Target, adenosylmethionine decarboxylase from Candidatus Woesearchaeota archaeon: MEGSHLVGYIQVGKGVDLSSVGAVRSMGKSVCGEAGFRVVSEHHYKFSKPDGITFCFILAESHMVVHTWPEERKLFFDVFSCHRRINSKKMLLILSRNFGGSVKKAAGMRY

Starting nanobody (residues numbered sequentially): QVQLQESGGGLVQPGGSLRLSCAASGSTFNIASMGWYRQDPGKGRELVALILNSGITNYAGSVKGRFTISRDNAKNTVYLEMSSLKPEDTAVYYCNARKVTEGGELAEFWGQGTQVTVSS

This is the structural model for those sequences.
């Protein structure tokens, strides 16, 4: 069984909504759909002071978690897959397109 | 690059309607968002409406319920339907596109702007 982990953050374009739970959910669901991940459950927490959302997508044999910092226009991501090797380059493009930003830092690990 | 061509601006009376169009051409794959921003004299560009590749939209509070952004993916064109126009909507409207490059950077492109004037 091979697992892979991809973590990092995106600098998100001005005007993309990082403060609405619904918007963050929809962007995350769009990432999962394009990446071929099947979402089996979702959990989130909305923070105040500072404003931000942690949104957790439990995938069939993995997860994706995002955490937003709206004041800094940043989105941190954590993508883990137990079942297959993540193509990091492709995954980073999917993340950038669907969250509307540039990946500024990313690191991968394989198990 | 991406070239953006705007059209549809003009003079309209309060309460009137306009439709802005922005056609993207050139290397248009991997566009992450398109949108409209407006600029009053002496101020920075402010969000009007934005649409992500996924179809998710965001609007400035001042235009919500009056303006609608939409995208025709086949034509790489974004539209702004503006209704119930007010004198406060008078501005130069700029089309914006953001594209993810092969290197993972976000490249930003702007149109030349189209004037919208709401005057009685």
């Amino acid at each position: 069984m091979e697992g892979s982990h991809l973590v990092g953050y995106i600098q998100v374009g001005k005007g993309v909504d990082l403060s609405s739970v619904g918007a963050v959910r929809s962007m995350g669901k769009s990432v999962c759909g394009e990446a071929g991940f099947r979402v089996v459950s979702e959990h989130h927490y909305k923070f105040s002071k500072p404003d931000g959302i942690t949104f957790c997508f439990i995938l069939a044999e993995s997860h994706m978690v995002v955490h937003t910092w709206p004041e800094e226009r940043k989105l941190f991501f954590d993508v883990f897959s137990c079942h297959r090797r993540i193509n990091s380059k492709k995954m980073l493009l999917i993340l950038s397109r669907n969250f509307g930003g540039s990946v500024k830092k990313a690191a991968g690990m394989r198990y | 690059q991406v070239q953006l061509q705007e059209s549809g601006g003009g003079l309209v009376q309060p309460g009137g309607s306009l439709r802005l169009s922005c056609a993207a051409s050139g290397s248009t794959f991997n566009i992450a968002s398109m949108g409209w921003y407006r600029q009053d004299p002496g101020k920075g560009r402010e969000l009007v409406a934005l649409i992500l590749n996924s179809g998710i939209t965001n609007y400035a509070g001042s235009v919500k319920g009056r303006f609608t952004i939409s995208r025709d993916n086949a034509k790489n064109t974004v539209y702004l339907e503006m209704s119930s126009l007010k004198p406060e909507d008078t501005a130069v409207y700029y089309c914006n596109a953001r594209k993810v490059t092969e290197g993972g950077e976000l490249a930003e492109f702007w149109g030349q702007g189209t004037q919208v004037t709401v005057s009685s």

All structures and outcomes here are computed from predicted binding interfaces rather than measured.

## Variant 1: N30D/G104R/L106R

With N30D/G104R/L106R, the nanobody ranks far worse than the starting design, which remains the template. In the template, CDR1 residue N30 hydrogen-bonds to target R97. In CDR3, G104 only grazes the target, while L106 rests on target G101 and bonds through its backbone to target S102. The variant has no reliable predicted pose, and the effects of its three new charges cannot be separated.

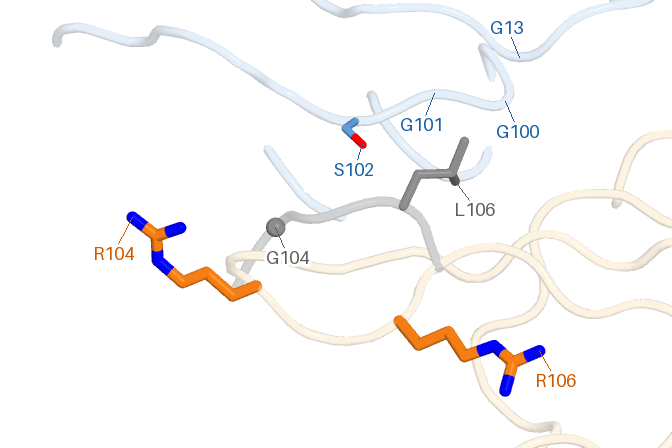
L106R and G104R are overlaid on the template's pose near target G13 and G100–S102, with old side chains in gray, new ones in orange and target residues in blue. The close-ups each come from a single predicted structure, whose polar contacts are dashed; the text follows the consensus of the predictions, so the two can differ.

## Variant 2: I56V/E102A

I56V/E102A raises predicted affinity and becomes the template. In CDR2, the smaller V56 keeps isoleucine's contacts with target helix residues S26 and M27 and adds A23. Nearby, binder N53 now meets target R97 and hydrogen-bonds to target N98. In CDR3, A102 gives up a faint contact with target K89. CDR2 may be seated better, though either mutation could be responsible.

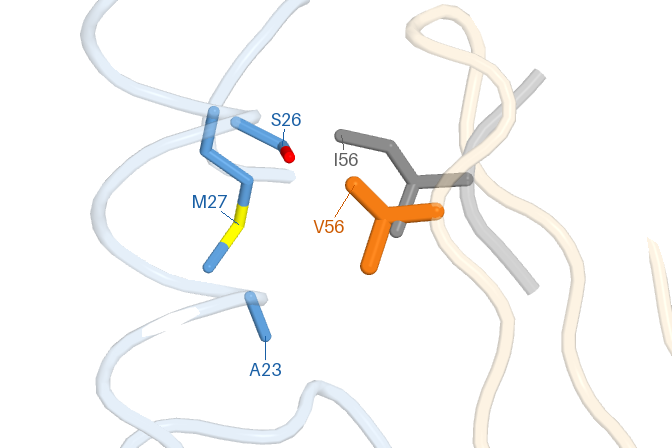
I56V is shown with target A23, S26 and M27.

## Variant 3: G104A

G104A, in CDR3, ranks better and is carried forward. Where glycine only brushed the surface, alanine packs against target L92, L93 and V103, and its backbone hydrogen-bonds to target S96 and the backbone of V103. The methyl group probably fills a small hydrophobic space and steadies the loop. Binder E105 trades its salt bridge with target K104 for contact with target S102, and binder R45 loses its backbone bond to target K14.

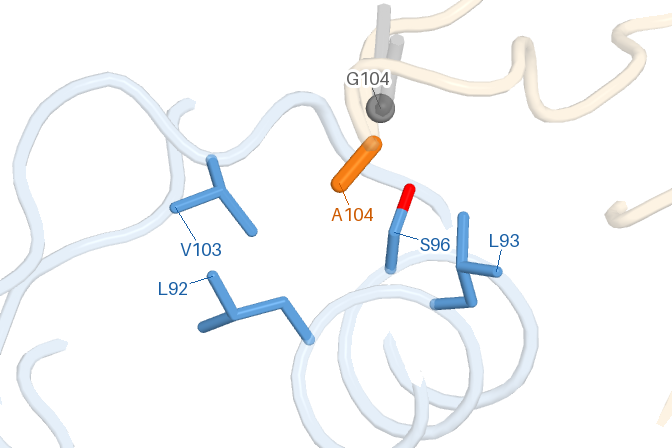
G104A appears among target L92, L93, S96 and V103.

## Variant 4: V56Y/L106H

V56Y/L106H lowers predicted affinity, so the template stays. Binder V56 touches target A23 and S26, whereas the bulkier tyrosine keeps only A23. Binder H106 retains leucine's contacts, reaches target G100 and adds hydrogen bonds to target S96 and G101. Those bonds may not repay the cost of burying a polar ring, or tyrosine may fit the helix poorly.

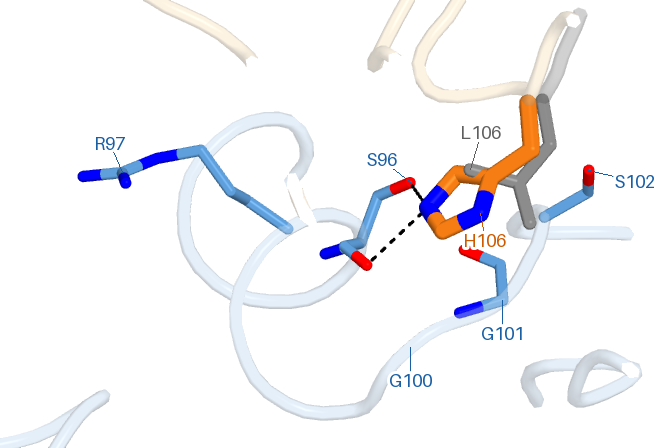
L106H is drawn with target S96, R97 and G100–S102.

## Variant 5: L50W/L106F

The aromatic pair L50W/L106F ranks far worse and is dropped. In the template, L50 of CDR2 lies against target G15 and V16, and L106 against target G101. Both leucines thus sit close to the target's main chain, where large rigid rings may not fit. That is an inference, since the variant cannot be placed with confidence.

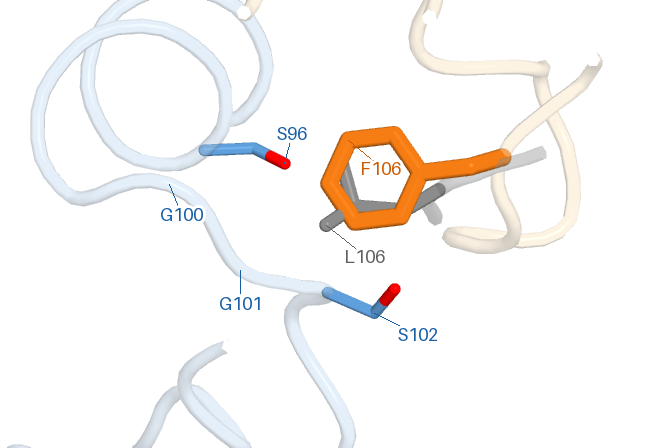
L106F is shown beside target S96 and G100–S102.

## Variant 6: L52Q

After L52Q, predicted affinity falls steeply, and the template is unchanged. This CDR2 leucine covers target V16 and M27, both hydrophobic. No dependable pose emerges with glutamine, which suggests that in this template a polar amide cannot make up for the lost nonpolar packing.

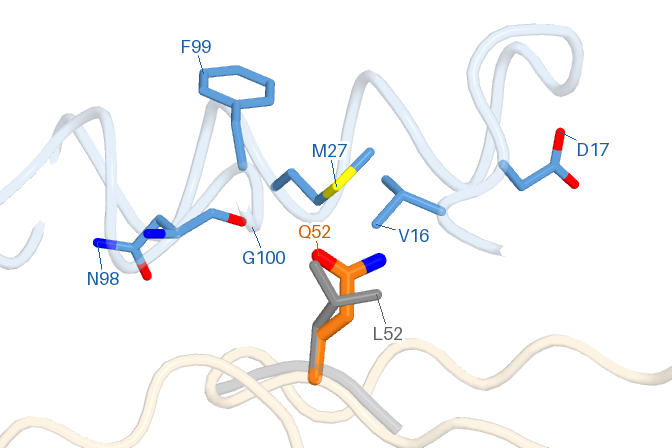
L52Q is drawn with target V16, D17, M27 and N98–G100.

## Variant 7: N30E/N58H/R98L

N30E/N58H/R98L ranks far worse and is set aside. Each site loses a hydrogen bond. Binder E30 only skims target R97. In CDR2, H58 touches target G15 but lacks asparagine's bond to that backbone and its contact with target D17. In CDR3, L98 makes no lasting contact, whereas arginine lay against target G13 and K14 and bonded to the K14 backbone. Elsewhere, binder L50 leaves target V16, and binder V100 replaces A104 against target L93. The lost bonds plausibly matter, but their shares are unknown.

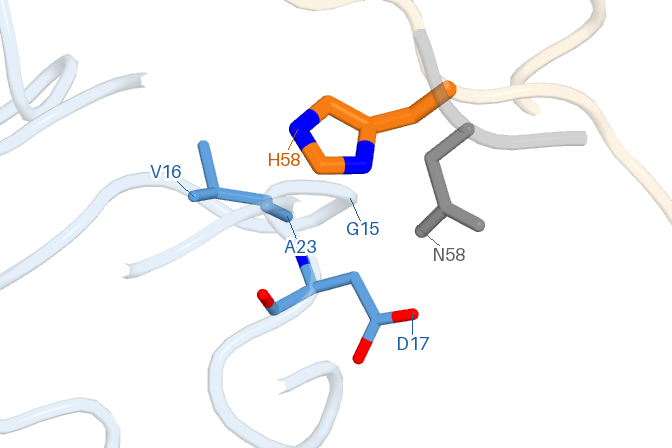
N58H appears with target G15, V16, D17 and A23.

## Variant 8: L106I

L106I causes a large fall in predicted affinity and is not kept. The template's leucine sits on target G101, with its backbone bonded to S102 of the same strand. Isoleucine is equal in size but branches nearer the backbone, which might disturb that arrangement. With no trustworthy pose, the contacts cannot explain so large an effect.

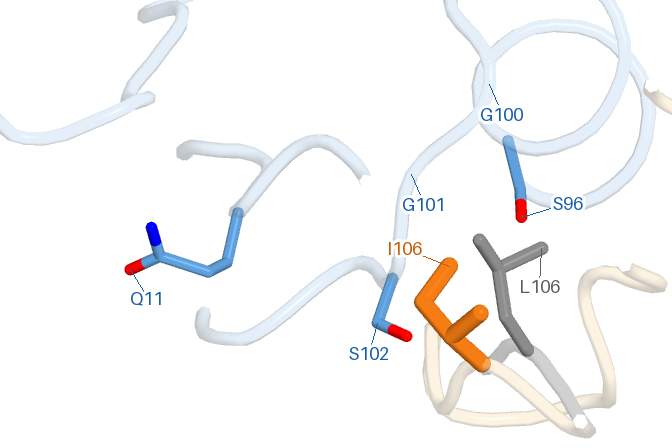
L106I is laid onto the template's pose near target Q11, S96 and G100–S102.

## Variant 9: L52A/S54I

The CDR2 pair L52A/S54I ranks far worse, leaving the template in place. Alanine removes most of the side chain that covered target V16 and M27. Isoleucine adds bulk where S54 lightly touched target S26, M27, S30 and N98. A cavity, crowding or both could follow, but the predicted complex is too uncertain to tell.

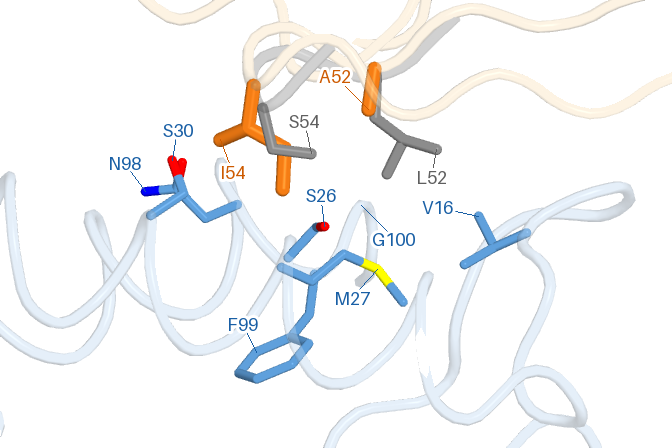
S54I and L52A are overlaid on the template's pose with target V16, S26, M27, S30 and N98–G100.

## Variant 10: A104K/L106V

With A104K/L106V, predicted affinity falls sharply, and neither mutation is retained. The lysine keeps only glancing contacts, losing alanine's hydrophobic packing and both backbone hydrogen bonds. Binder V106 touches target S102 but no longer bonds to it, and binder E105 loses its contact there. A new backbone bond between binder G103 and target V103 does not compensate. A long, charged side chain probably suits the target's L92/L93/V103 patch poorly, although valine may contribute to the loss.

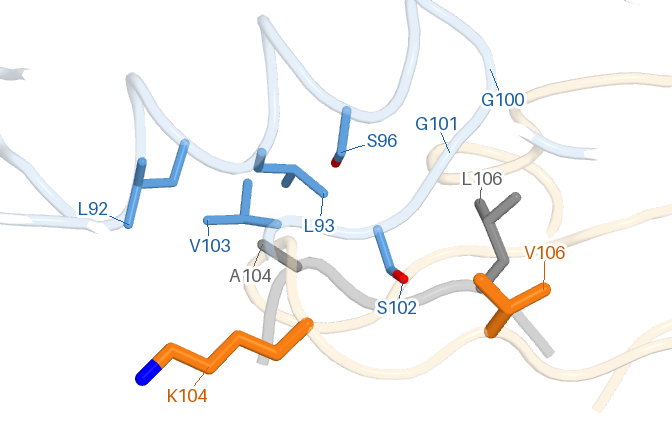
A104K and L106V are shown with target L92, L93, S96 and G100–V103.

## Variant 11: R98F/L106I

R98F/L106I ranks worse, and the template holds. Binder F98 still touches target G13 but loses target K14, as its ring cannot replace arginine's hydrogen bond. Binder N53 also loses its contacts with target R97 and N98. Here I106 packs against target G100 and G101 and keeps the backbone bond to S102, so isoleucine can be accommodated. Why the pair suffers less than L106I alone is not evident from the contacts.

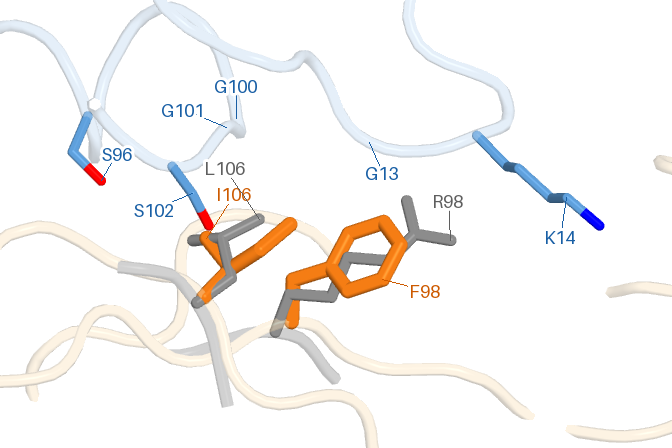
L106I and R98F appear with target G13, K14, S96 and G100–S102.

## Variant 12: L52Q/N53V/S54A

With L52Q/N53V/S54A, predicted affinity rises, and this variant becomes the template. Binder Q52 keeps target V16, leaves M27 and hydrogen-bonds to the backbone of target N98. Binder A54 now packs against target M27, while V53 lies on target R97 and N98, without asparagine's hydrogen bond. In CDR1, the bond to target R97 passes from N30 to the backbone of I31.

L52Q alone ranked far worse, so its effect depends on its neighbors. One reading is that A54 takes over the hydrophobic contact with target M27, while V53 leaves target N98 free to pair with glutamine.

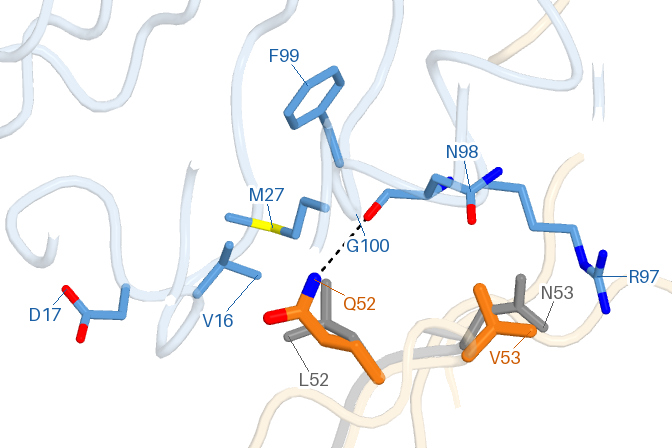
L52Q and N53V are drawn with target V16, D17, M27 and R97–G100.

## Variant 13: L50F/N58G

L50F/N58G ranks far worse than the new template and is discarded. Binder L50 packs against target G15 and V16, and N58 bonds to the G15 backbone. Phenylalanine may crowd this target loop, while glycine removes the bonding side chain and may loosen CDR2. There is no reliable pose to distinguish these possibilities.

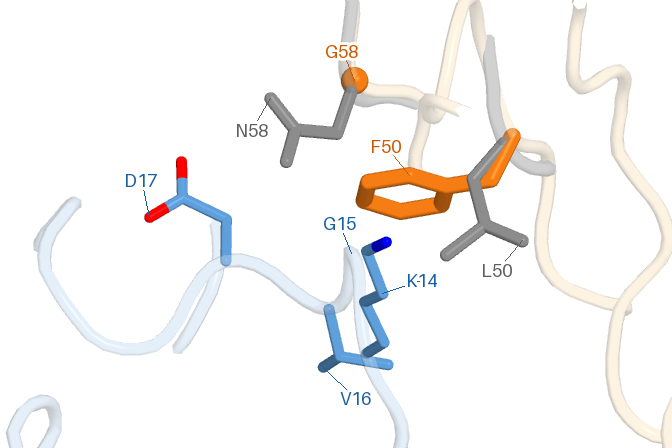
L50F and N58G are laid onto the template's pose beside target K14–D17.

## Variant 14: I31H/L106T

I31H/L106T lowers predicted affinity greatly, so the template stands. Binder I31 and L106 bond through their backbones to target R97 and S102, respectively, and L106 also covers target G100 and G101. Side chains can influence how such backbone bonds line up, and threonine offers less nonpolar surface than leucine. The variant's placement is uncertain, so both explanations are tentative.

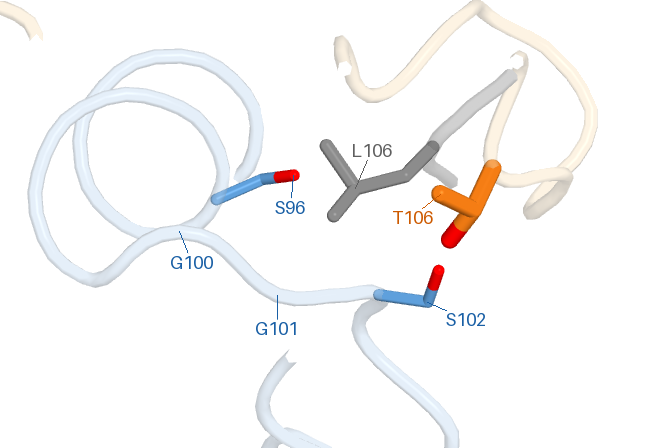
L106T is overlaid on the template's pose near target S96 and G100–S102.

## Variant 15: F29L/Q52N

F29L/Q52N ranks far worse and is not adopted. Asparagine is one methylene shorter than the template's Q52 and may be unable to reach both target V16 and the N98 backbone. Binder F29 hardly meets target R97 but could support the shape of CDR1. The prediction yields no convincing pose, and either mutation may be at fault.

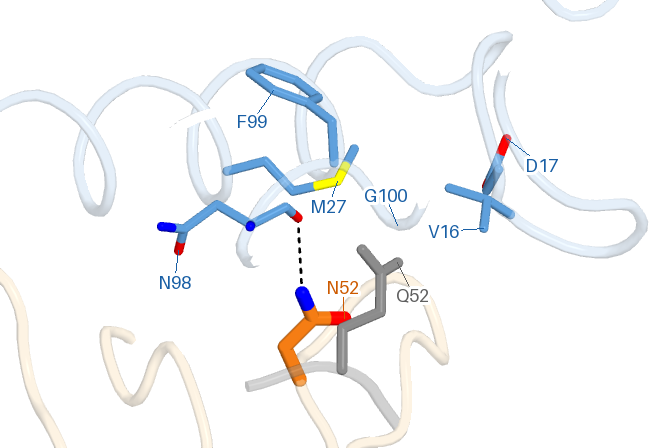
Q52N is shown with target V16, D17, M27 and N98–G100.

## Variant 16: I31T/V53I

After I31T/V53I, predicted affinity falls a long way, and the template is retained. Both sites meet target R97: I31 through a backbone bond, and V53 through packing that extends to target N98. A more polar residue at 31 or extra bulk at 53 may upset the fit, though no well-defined complex is available to show it.

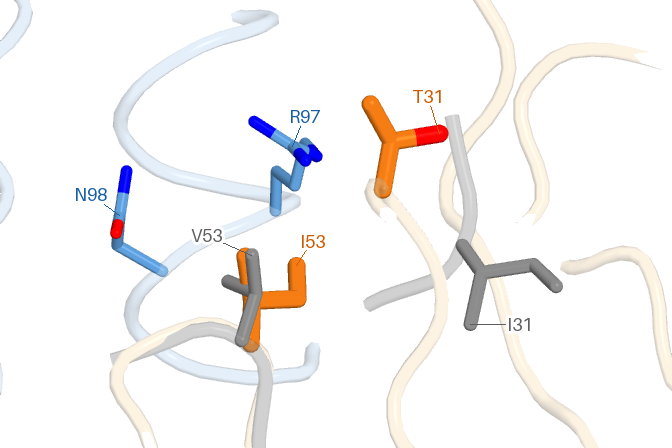
V53I and I31T are laid onto the template's pose beside target R97 and N98.

## Final design

The best design carries L52Q/N53V/S54A/I56V/E102A/G104A, from variants 2, 3 and 12. It ranks far better than the start, and its interface is predicted with confidence.

Final sequence: QVQLQESGGGLVQPGGSLRLSCAASGSTFNIASMGWYRQDPGKGRELVALIQVAGVTNYAGSVKGRFTISRDNAKNTVYLEMSSLKPEDTAVYYCNARKVTAGAELAEFWGQGTQVTVSS

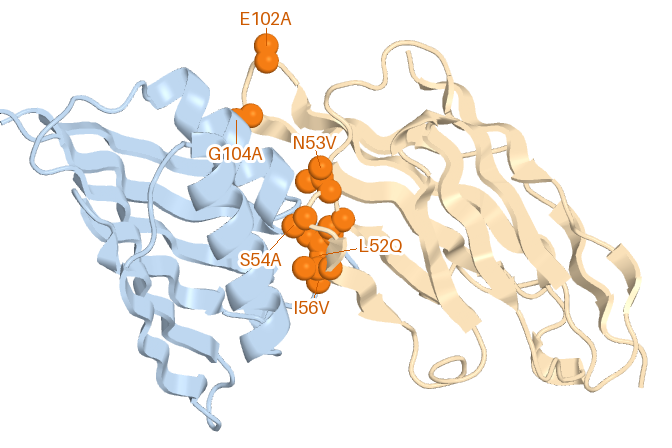
The whole final complex shows the target in pale blue and the binder in pale orange, with side chains that differ from the start as orange spheres.

## What the target favors

The predictions favor compact side chains and hydrogen bonds involving the main chain. In CDR3, the clearest preference is alanine at 104, against target L92, L93 and V103, the only gain traced to a single mutation. Leucine is favored at 106, beside target G100–S102. Every variant replacing it ranks worse, though only isoleucine was tried alone.

In CDR2, the predictions favor Q52, V53 and A54 as a set: an amide that reaches the target's N98 backbone, with small nonpolar neighbors covering target R97 and M27. Valine at 56 suits the helix at target A23. The target's G13–V16 loop is held by aliphatic L50 and the hydrogen-bond donors N58 and R98, while I31 and A32 of CDR1 meet target R97.

The predictions disfavor glutamine at 52 without its accompanying changes. On the weaker evidence of combined mutations, they also argue against aromatic rings at 50 or 56, long charged residues at 104, shorter side chains at 52, polar replacements at 31, and losing the hydrogen bonds from 58 and 98.